# A nanobody against the helices of ATP synthase subunit F

The surface this nanobody covers on V-type ATP synthase subunit F, from a Thermoprotei archaeon, is mostly helical, with hydrophobic side chains lying among charged and polar ones. All structures and binding outcomes here are computer predictions, with no laboratory measurement behind them.

Target: MTIVAIGSDISIESLKILGARVLLVKDIENKDELAQIYSTILDSRAVIIEEELYKVVSNDLENILSTMSRPPLLIVVPNFKKPETDRLKELHERISLAIGVKLKWSK

Starting nanobody: QVQLVESGGGLVQAGGSLRLSCAASGSIDNFVFMGWYRQAPGKQRELVAAILSDGRTNYADSVKGRFTLSRDNAKNTVYLQMNSLKPEDTAVYYCNVKTLESYWGQGTQVTVSS

Here is the predicted structure of the unmutated complex.
């Protein structure tokens, strides 16, 4: 099962090297994009999401996820502004650490 | 602005059925998701059922197979069919519609006697 990465900057496409599918969000205040974020998360087993986007959806999302018997693993990461090869390794390490942090559903 | 009006709550015996209705004033064509929450006394409000704009439905595990969420676009109304009701389903049920903003109804009481 592939990981889905959701971010607002084109640099998130670099996560495809790690086998992730990517959702690029251009306008979080666009209804269709907002709906796609929710449906993508609900369809996935593991999701990497940019912190800025997560803040927008987190209240409603956490309510929906709390009703699921097998909710997706959510990994909230800092903004992906300038990923490079060395930064891909650094990001992979952050994601690994964040897995432990994201074992808790509520804030 | 959207206003939501719930109806259909009441007292019912365990094993019985109720159908909740939520009529919306104003357009909800731009919704992201809509559905129902419930809150029992002394407990946190919890999501019961939601329908996303793509038609996908999501249900709390405690109600799967018993509750069915549906929508009537022509009447601008969302329904929750509640079957095989249990005393633990007793709560105030709230309709919720999320567009860019979140709208809530006033709530309707459902009481299930054993």
């Amino acid at each position: 099962m592939t990981i889905v990465a959701i971010g607002s900057d084109i640099s998130i496409e670099s996560l495809k090297i790690l086998g992730a599918r990517v959702l690029l969000v251009k306008d979080i205040e666009n209804k269709d994009e907002l709906a796609q974020i929710y449906s993508t998360i609900l369809d996935s087993r593991a999701v990497i999401i940019e912190e800025e986007l997560y803040k927008v959806v987190s209240n409603d999302l956490e309510n929906i996820l709390s009703t699921m018997s097998r909710p997706p693993l959510l990994i909230v990461v800092p903004n992906f502004k300038k990923p490079e090869t060395d930064r891909l390794k650094e990001l992979h390490e952050r994601i690994s650490l964040a897995i432990g942090v994201k074992l808790k559903w509520s804030k | 602005q959207v206003q939501l009006v719930e109806s259909g709550g009441g007292l019912v015996q365990a094993g019985g059925s109720l159908r909740l209705s939520c009529a919306a004033s104003g357009s909800i064509d731009n919704f992201v998701f809509m559905g129902w929450y419930r809150q029992a006394p002394g407990k946190q409000r919890e999501l019961v059922a939601a329908i996303l704009s793509d038609g996908r439905t999501n249900y709390a595990d405690s109600v799967k197979g018993r509750f069915t969420l549906s929508r009537d676009n022509a009447k601008n109304t969302v329904y929750l069919q509640m079957n095989s009701l249990k005393p633990e389903d007793t709560a105030v049920y709230y309709c919720n519609v999320k567009t860019l903003e979140s709208y809530w109804g006033q709530g309707t009481q459902v009481t299930v006697s054993s």

Residues are numbered sequentially along each chain, without an antibody scheme. Mutations are always in the binder, whose binding loops are CDR1, CDR2 and CDR3. Each variant is made from, and compared with, the best design so far.

## CDR2 and CDR3 along the helices

Q: What does D29Q+K98R, in CDR1 and CDR3, do?

A: Computed binding goes up, and both mutations are kept. Binder Arg98 retains lysine's salt bridge to target Asp60 and adds hydrogen bonds to target Tyr38 and the Val56 backbone. Binder Gln29 loses aspartate's faint contact with target Lys31. Arginine's extra donors may explain the gain, though neither mutation is tested alone.

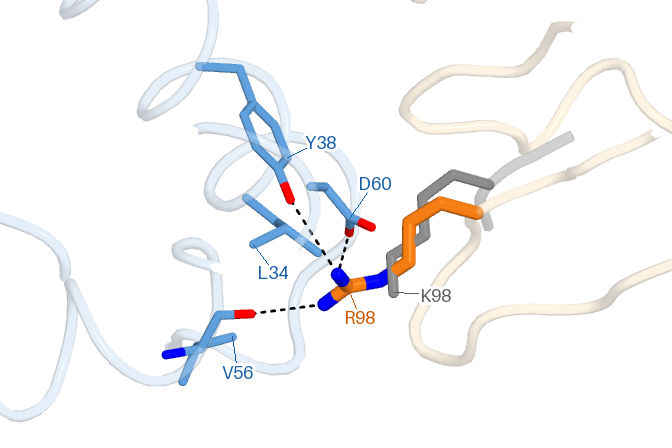
K98R, with the old side chain gray, the new one orange, and target Tyr38, Val56 and Asp60 blue. Here and below, any dashes link polar atoms that lie close in one sampled model; a bond that most other predictions lack is treated as absent in the text.

Q: How does L52F, an aromatic ring in CDR2, fare?

A: The calculation disfavors it, so leucine stays. Binder Leu52 rests against target Leu42, and phenylalanine also reaches target Tyr38. However, the nanobody shifts, making some new contacts while its framework loses those with target Asn63, perhaps a poor exchange.

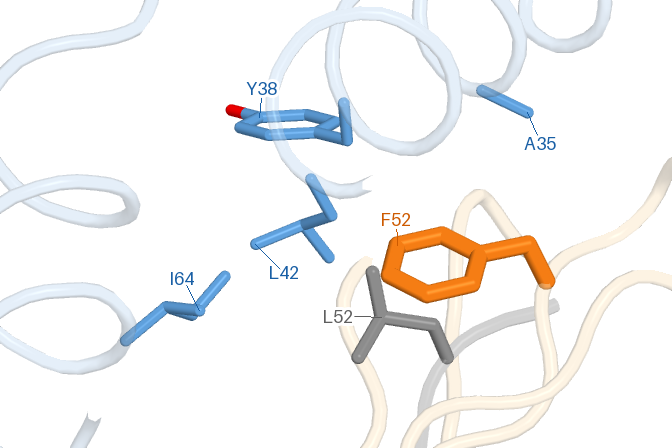
L52F beside target Tyr38, Leu42 and Ile64.

Q: What about D54S+R98V, in CDR2 and CDR3?

A: Computed binding goes down sharply, and no reliable complex emerges. Binder Asp54 only grazes target Ser39, whereas binder Arg98 holds a salt bridge and hydrogen bonds that valine cannot make. That makes R98V the likelier cause.

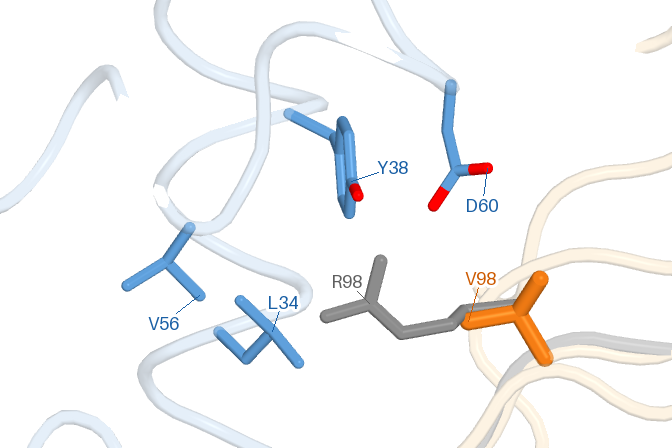
R98V laid onto the earlier pose, near target Tyr38, Val56 and Asp60.

Q: And Y59T+R98I, in the same loops?

A: This pair is strongly disfavored too, with no dependable placement. Binder Tyr59 has only a marginal contact with target Thr67 to lose. Suspicion again falls on position 98, where isoleucine offers target Asp60 no positive charge.

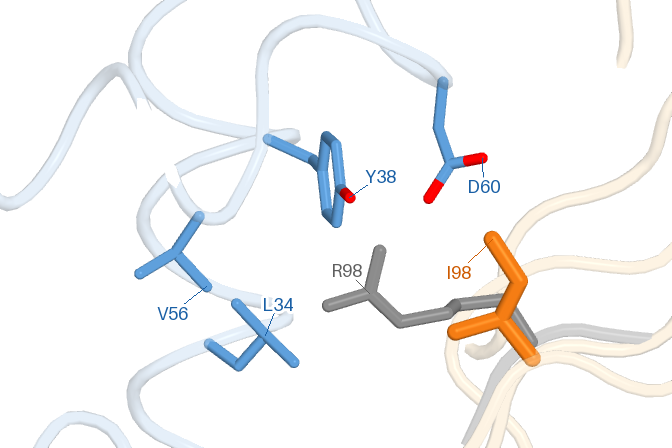
R98I laid onto the earlier pose, near target Tyr38, Val56 and Asp60.

Q: What happens when L52K puts a charge into CDR2?

A: The modelled interface deteriorates severely, and the docking becomes uncertain. Binder Leu52 meets target Leu42 in a hydrophobic contact. Lysine's charged tip prefers water, so it is probably costly to bury there.

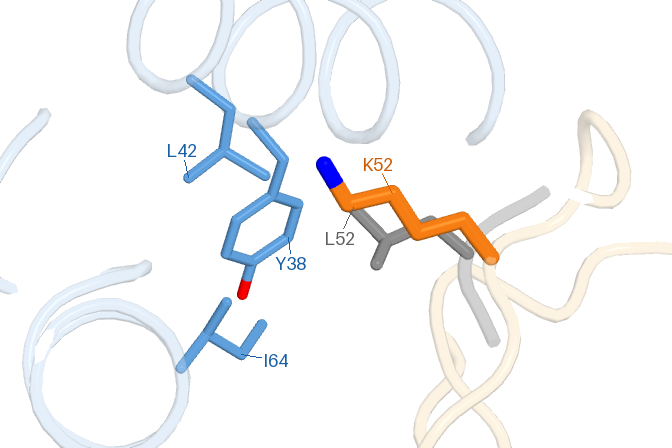
L52K overlaid on the earlier pose, with target Tyr38, Leu42 and Ile64.

## CDR1 and the edges of the site

Q: How does F33Y+L100E, in CDR1 and CDR3, compare?

A: Computed binding goes down, and the variant cannot be placed reliably. Binder Phe33 lies against target Ile64, and binder Leu100 against target Glu29 and Lys31. A hydroxyl beside the isoleucine could be responsible, as could a negative charge beside the glutamate.

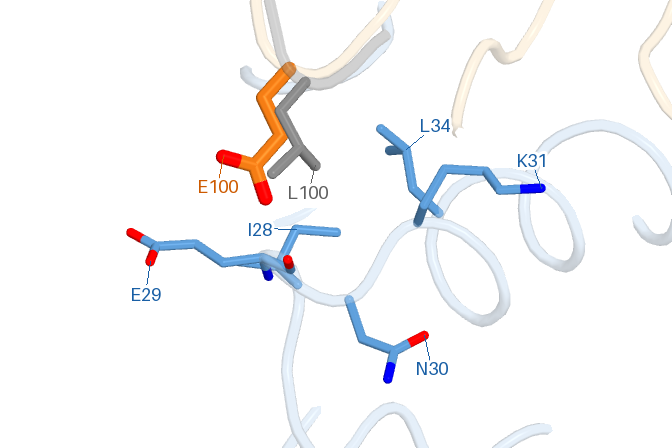
L100E overlaid on the earlier pose, with target Glu29, Lys31 and Leu34.

Q: What comes of V32I+M34I, both in CDR1?

A: The modelled interface improves, making this the best design so far. Like valine, binder Ile32 nestles against target Leu34, Ala35 and Tyr38, while binder position 34 has no lasting target contact before or after. The contacts therefore don't explain the gain, though a snugger fit or a better supported loop might.

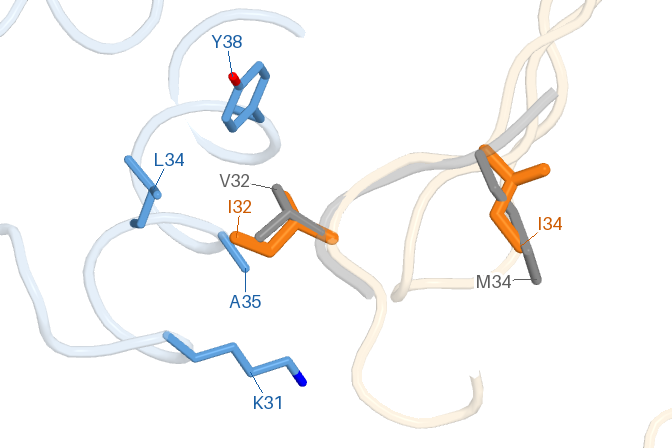
V32I+M34I with target Lys31, Leu34, Ala35 and Tyr38.

Q: Where does N58Y+Y59Q, at the end of CDR2, lead?

A: It is heavily disfavored and is dropped. Binder Asn58 skims target Ile64, Thr67 and Met68, while its tyrosine replacement hydrogen-bonds to Thr67 and leans on Met68. Binder position 59 loses its slight touch on target Thr67, and binder Arg56 leaves target Leu42. These changes hardly explain so large a fall; binder Tyr59 may help support the nanobody itself.

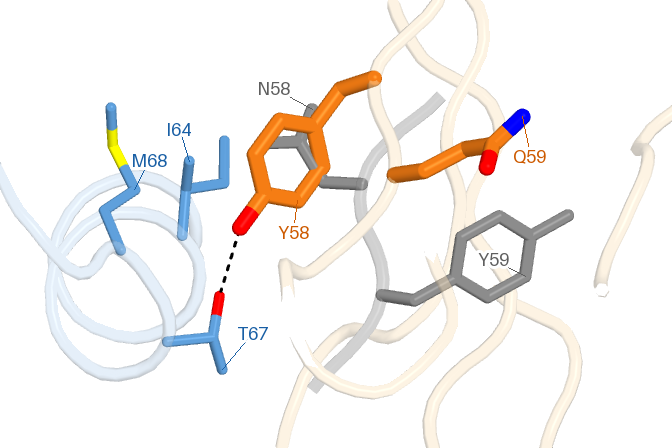
N58Y+Y59Q with target Ile64, Thr67 and Met68.

Q: What is the effect of L100R in CDR3?

A: Computed binding goes down steeply. Binder Leu100 lies along target Glu29 and Lys31, and arginine trades that packing for a hydrogen bond to the Glu29 backbone, without a salt bridge. Leucine may suit this spot because even charged residues have hydrocarbon stems to cover.

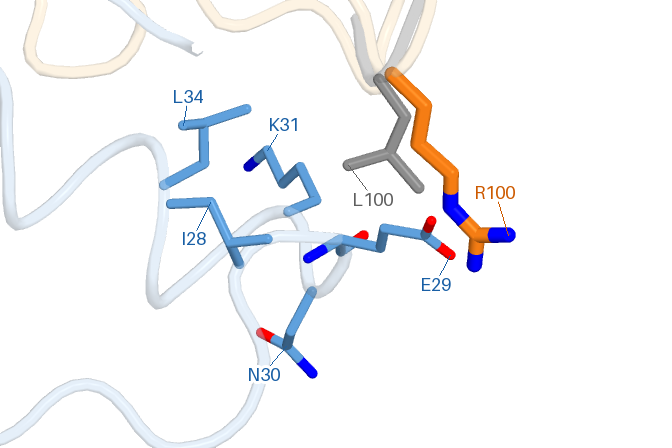
L100R near target Glu29, Lys31 and Leu34.

Q: How about F33H+S53N, in CDR1 and CDR2?

A: The modelled interface deteriorates greatly, leaving no trustworthy arrangement. Histidine offers target Ile64 a smaller, more polar ring than binder Phe33. Binder Ser53 only brushes target Ala35, but the larger asparagine could crowd that spot, so either mutation may be responsible.

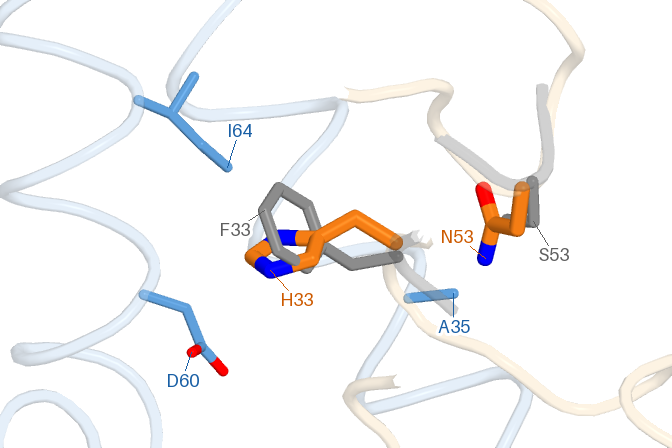
F33H+S53N placed on the earlier pose, with target Ala35, Asp60 and Ile64.

## CDR2 and the surface around target Leu42

Q: What follows from R56D+T99R, in CDR2 and CDR3?

A: The calculation strongly disfavors it and finds no convincing complex. Binder Arg56 touches target Leu42 and forms a salt bridge with target Asp43, which aspartate would be expected to repel. T99R also adds bulk and charge where threonine just reaches target Leu34.

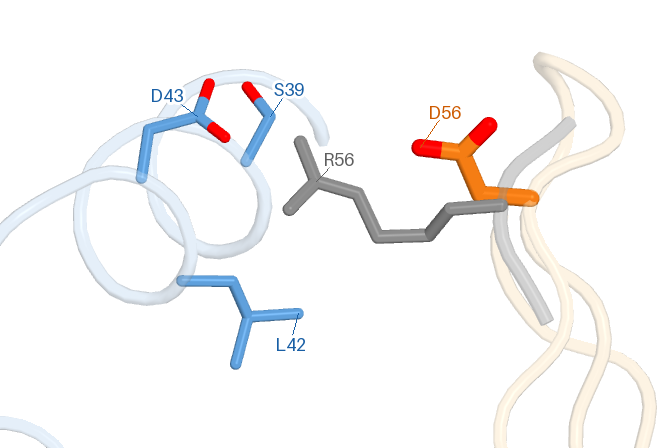
R56D placed on the earlier pose, with target Ser39, Leu42 and Asp43.

Q: How does F33M+L52Y, in CDR1 and CDR2, turn out?

A: Computed binding goes far down, and the binder's position is unresolved. Flexible methionine replaces the ring against target Ile64, while tyrosine brings bulk and a hydroxyl to the position facing target Leu42. Either could disturb this hydrophobic patch.

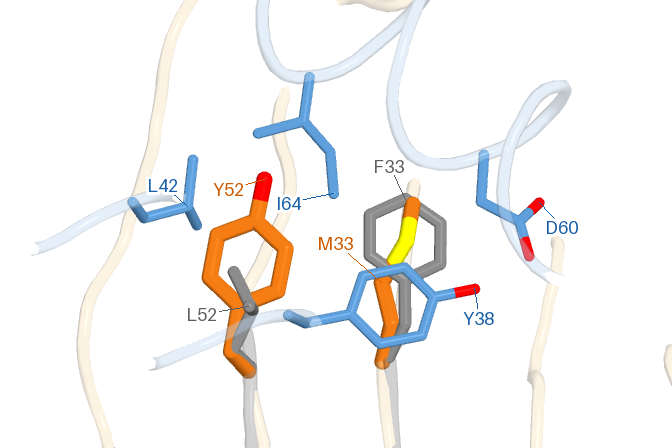
F33M+L52Y laid onto the earlier pose, with target Tyr38, Leu42, Asp60 and Ile64.

Q: What does D54Q+R56K do within CDR2?

A: The modelled interface deteriorates markedly. Binder Lys56 keeps arginine's contact with target Leu42 and its salt bridge to target Asp43. Binder Gln54 grazes target Ala35, Gln36 and Ser39, where aspartate grazes only Ser39. Such similar contacts leave the loss unexplained.

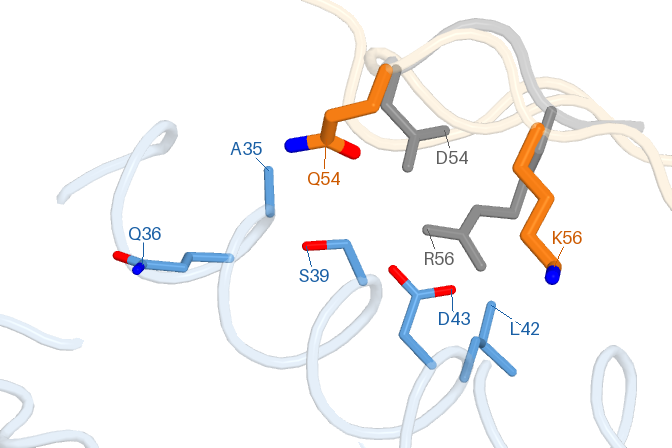
D54Q+R56K with target Ala35, Gln36, Ser39, Leu42 and Asp43.

Q: How does L52F fare on the best design so far, which now carries V32I+M34I?

A: This time the calculation favors it, and it is kept. Binder Phe52 preserves leucine's contact with target Leu42 and adds target Ile64, although binder Arg98 loses its hydrogen bond to target Tyr38. The ring appears to bridge the two hydrophobic residues. The earlier, opposite result suggests that its value depends on CDR1, or on variability in the prediction.

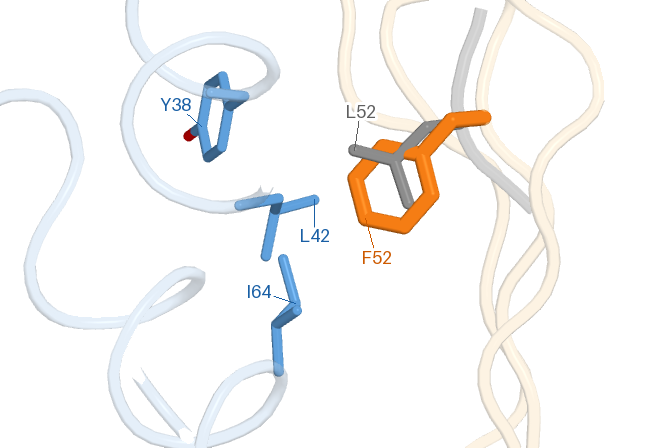
L52F among target Tyr38, Leu42 and Ile64.

Q: What happens with N58Y+R98K, in CDR2 and CDR3?

A: Computed binding goes up, and both mutations carry forward. Binder Tyr58 exchanges asparagine's hydrogen bond to target Thr67 for packing against target Leu42 and Met68. Binder Lys98 keeps the salt bridge to target Asp60 but loses arginine's bond to the target Val56 backbone.

The nanobody also shifts: its Gln44 and Glu46 meet target Thr67 and its Phe52 meets target Tyr38, while its Phe33 leaves target Asp60 and Ile64. Neither mutation can take sole credit, but this result points toward Y59Q as the problem in the earlier N58Y variant.

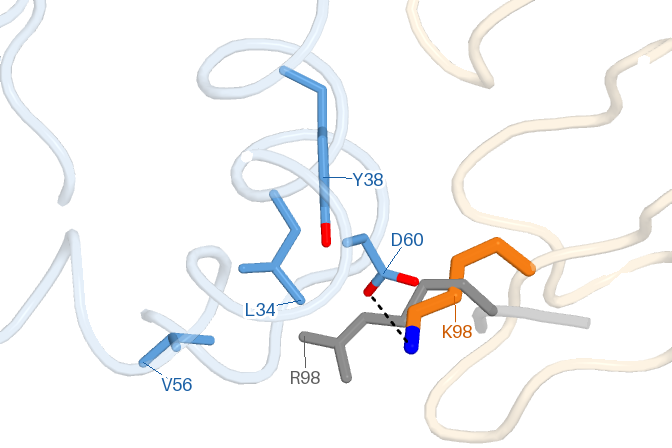
R98K near target Tyr38, Val56 and Asp60.

Q: What if Y58L swaps that CDR2 ring for leucine?

A: The modelled interface deteriorates, so tyrosine stays. Binder Leu58 contacts target Ile64 instead of Leu42 and Met68. The pose moves, restoring binder Phe33's earlier contacts but pulling binder Gln44 and Glu46 off target Thr67. Tyrosine's longer reach seems to matter here.

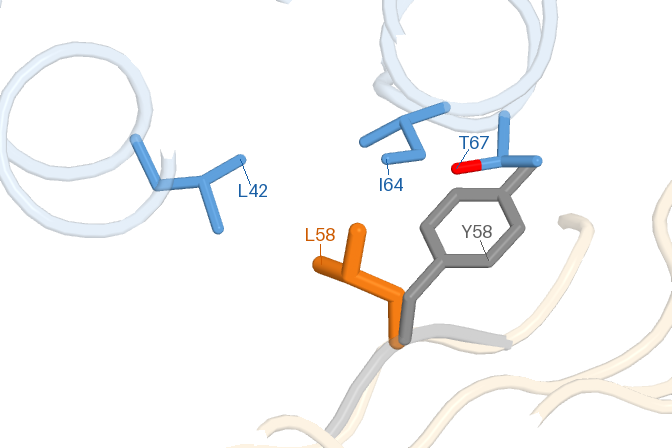
Y58L, with the old binder laid onto the new pose, near target Leu42, Ile64 and Thr67.

Q: How does S53D, in CDR2, compare?

A: It is strongly disfavored, with no reliable docking. In the best design so far, binder Ser53 hydrogen-bonds to target Asp32 and the Lys31 backbone. Aspartate lacks serine's hydroxyl donor and probably repels target Asp32.

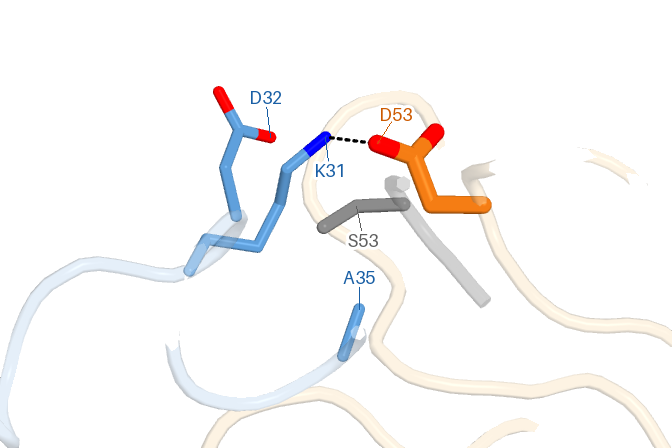
S53D overlaid on the earlier pose, with target Lys31, Asp32 and Ala35.

## The whole interface

The overall best design carries D29Q+V32I+M34I+L52F+N58Y, with position 98 back at lysine. Its computed binding is far above the starting design's, and its interface is predicted with confidence.

Final nanobody: QVQLVESGGGLVQAGGSLRLSCAASGSIQNFIFIGWYRQAPGKQRELVAAIFSDGRTYYADSVKGRFTLSRDNAKNTVYLQMNSLKPEDTAVYYCNVKTLESYWGQGTQVTVSS

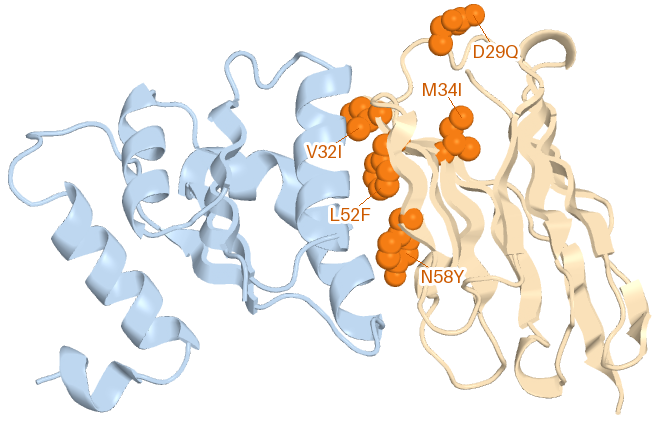
The final complex, with the target pale blue, the binder pale orange and side chains that differ from the start as orange spheres.

The predictions favor a binder with a hydrophobic center. Its Ile32, introduced together with Ile34, covers target Leu34, Ala35 and Tyr38. Its Phe33 and Phe52 also meet target Tyr38, though Phe52 is favored only after the CDR1 change. Its Tyr58 spans target Leu42 and Met68.

Around that center, they favor matched polar partners: binder Arg56 for target Asp43, a positive side chain at binder position 98 for target Asp60, and the small hydroxyl of binder Ser53 for target Asp32.

Single mutations argue against lysine at binder position 52, aspartate at 53, leucine at 58 and arginine in place of Leu100. Paired mutations suggest, less certainly, avoiding hydrophobic residues at 98 and leaving binder Phe33, Asp54, Arg56 and Tyr59 in place.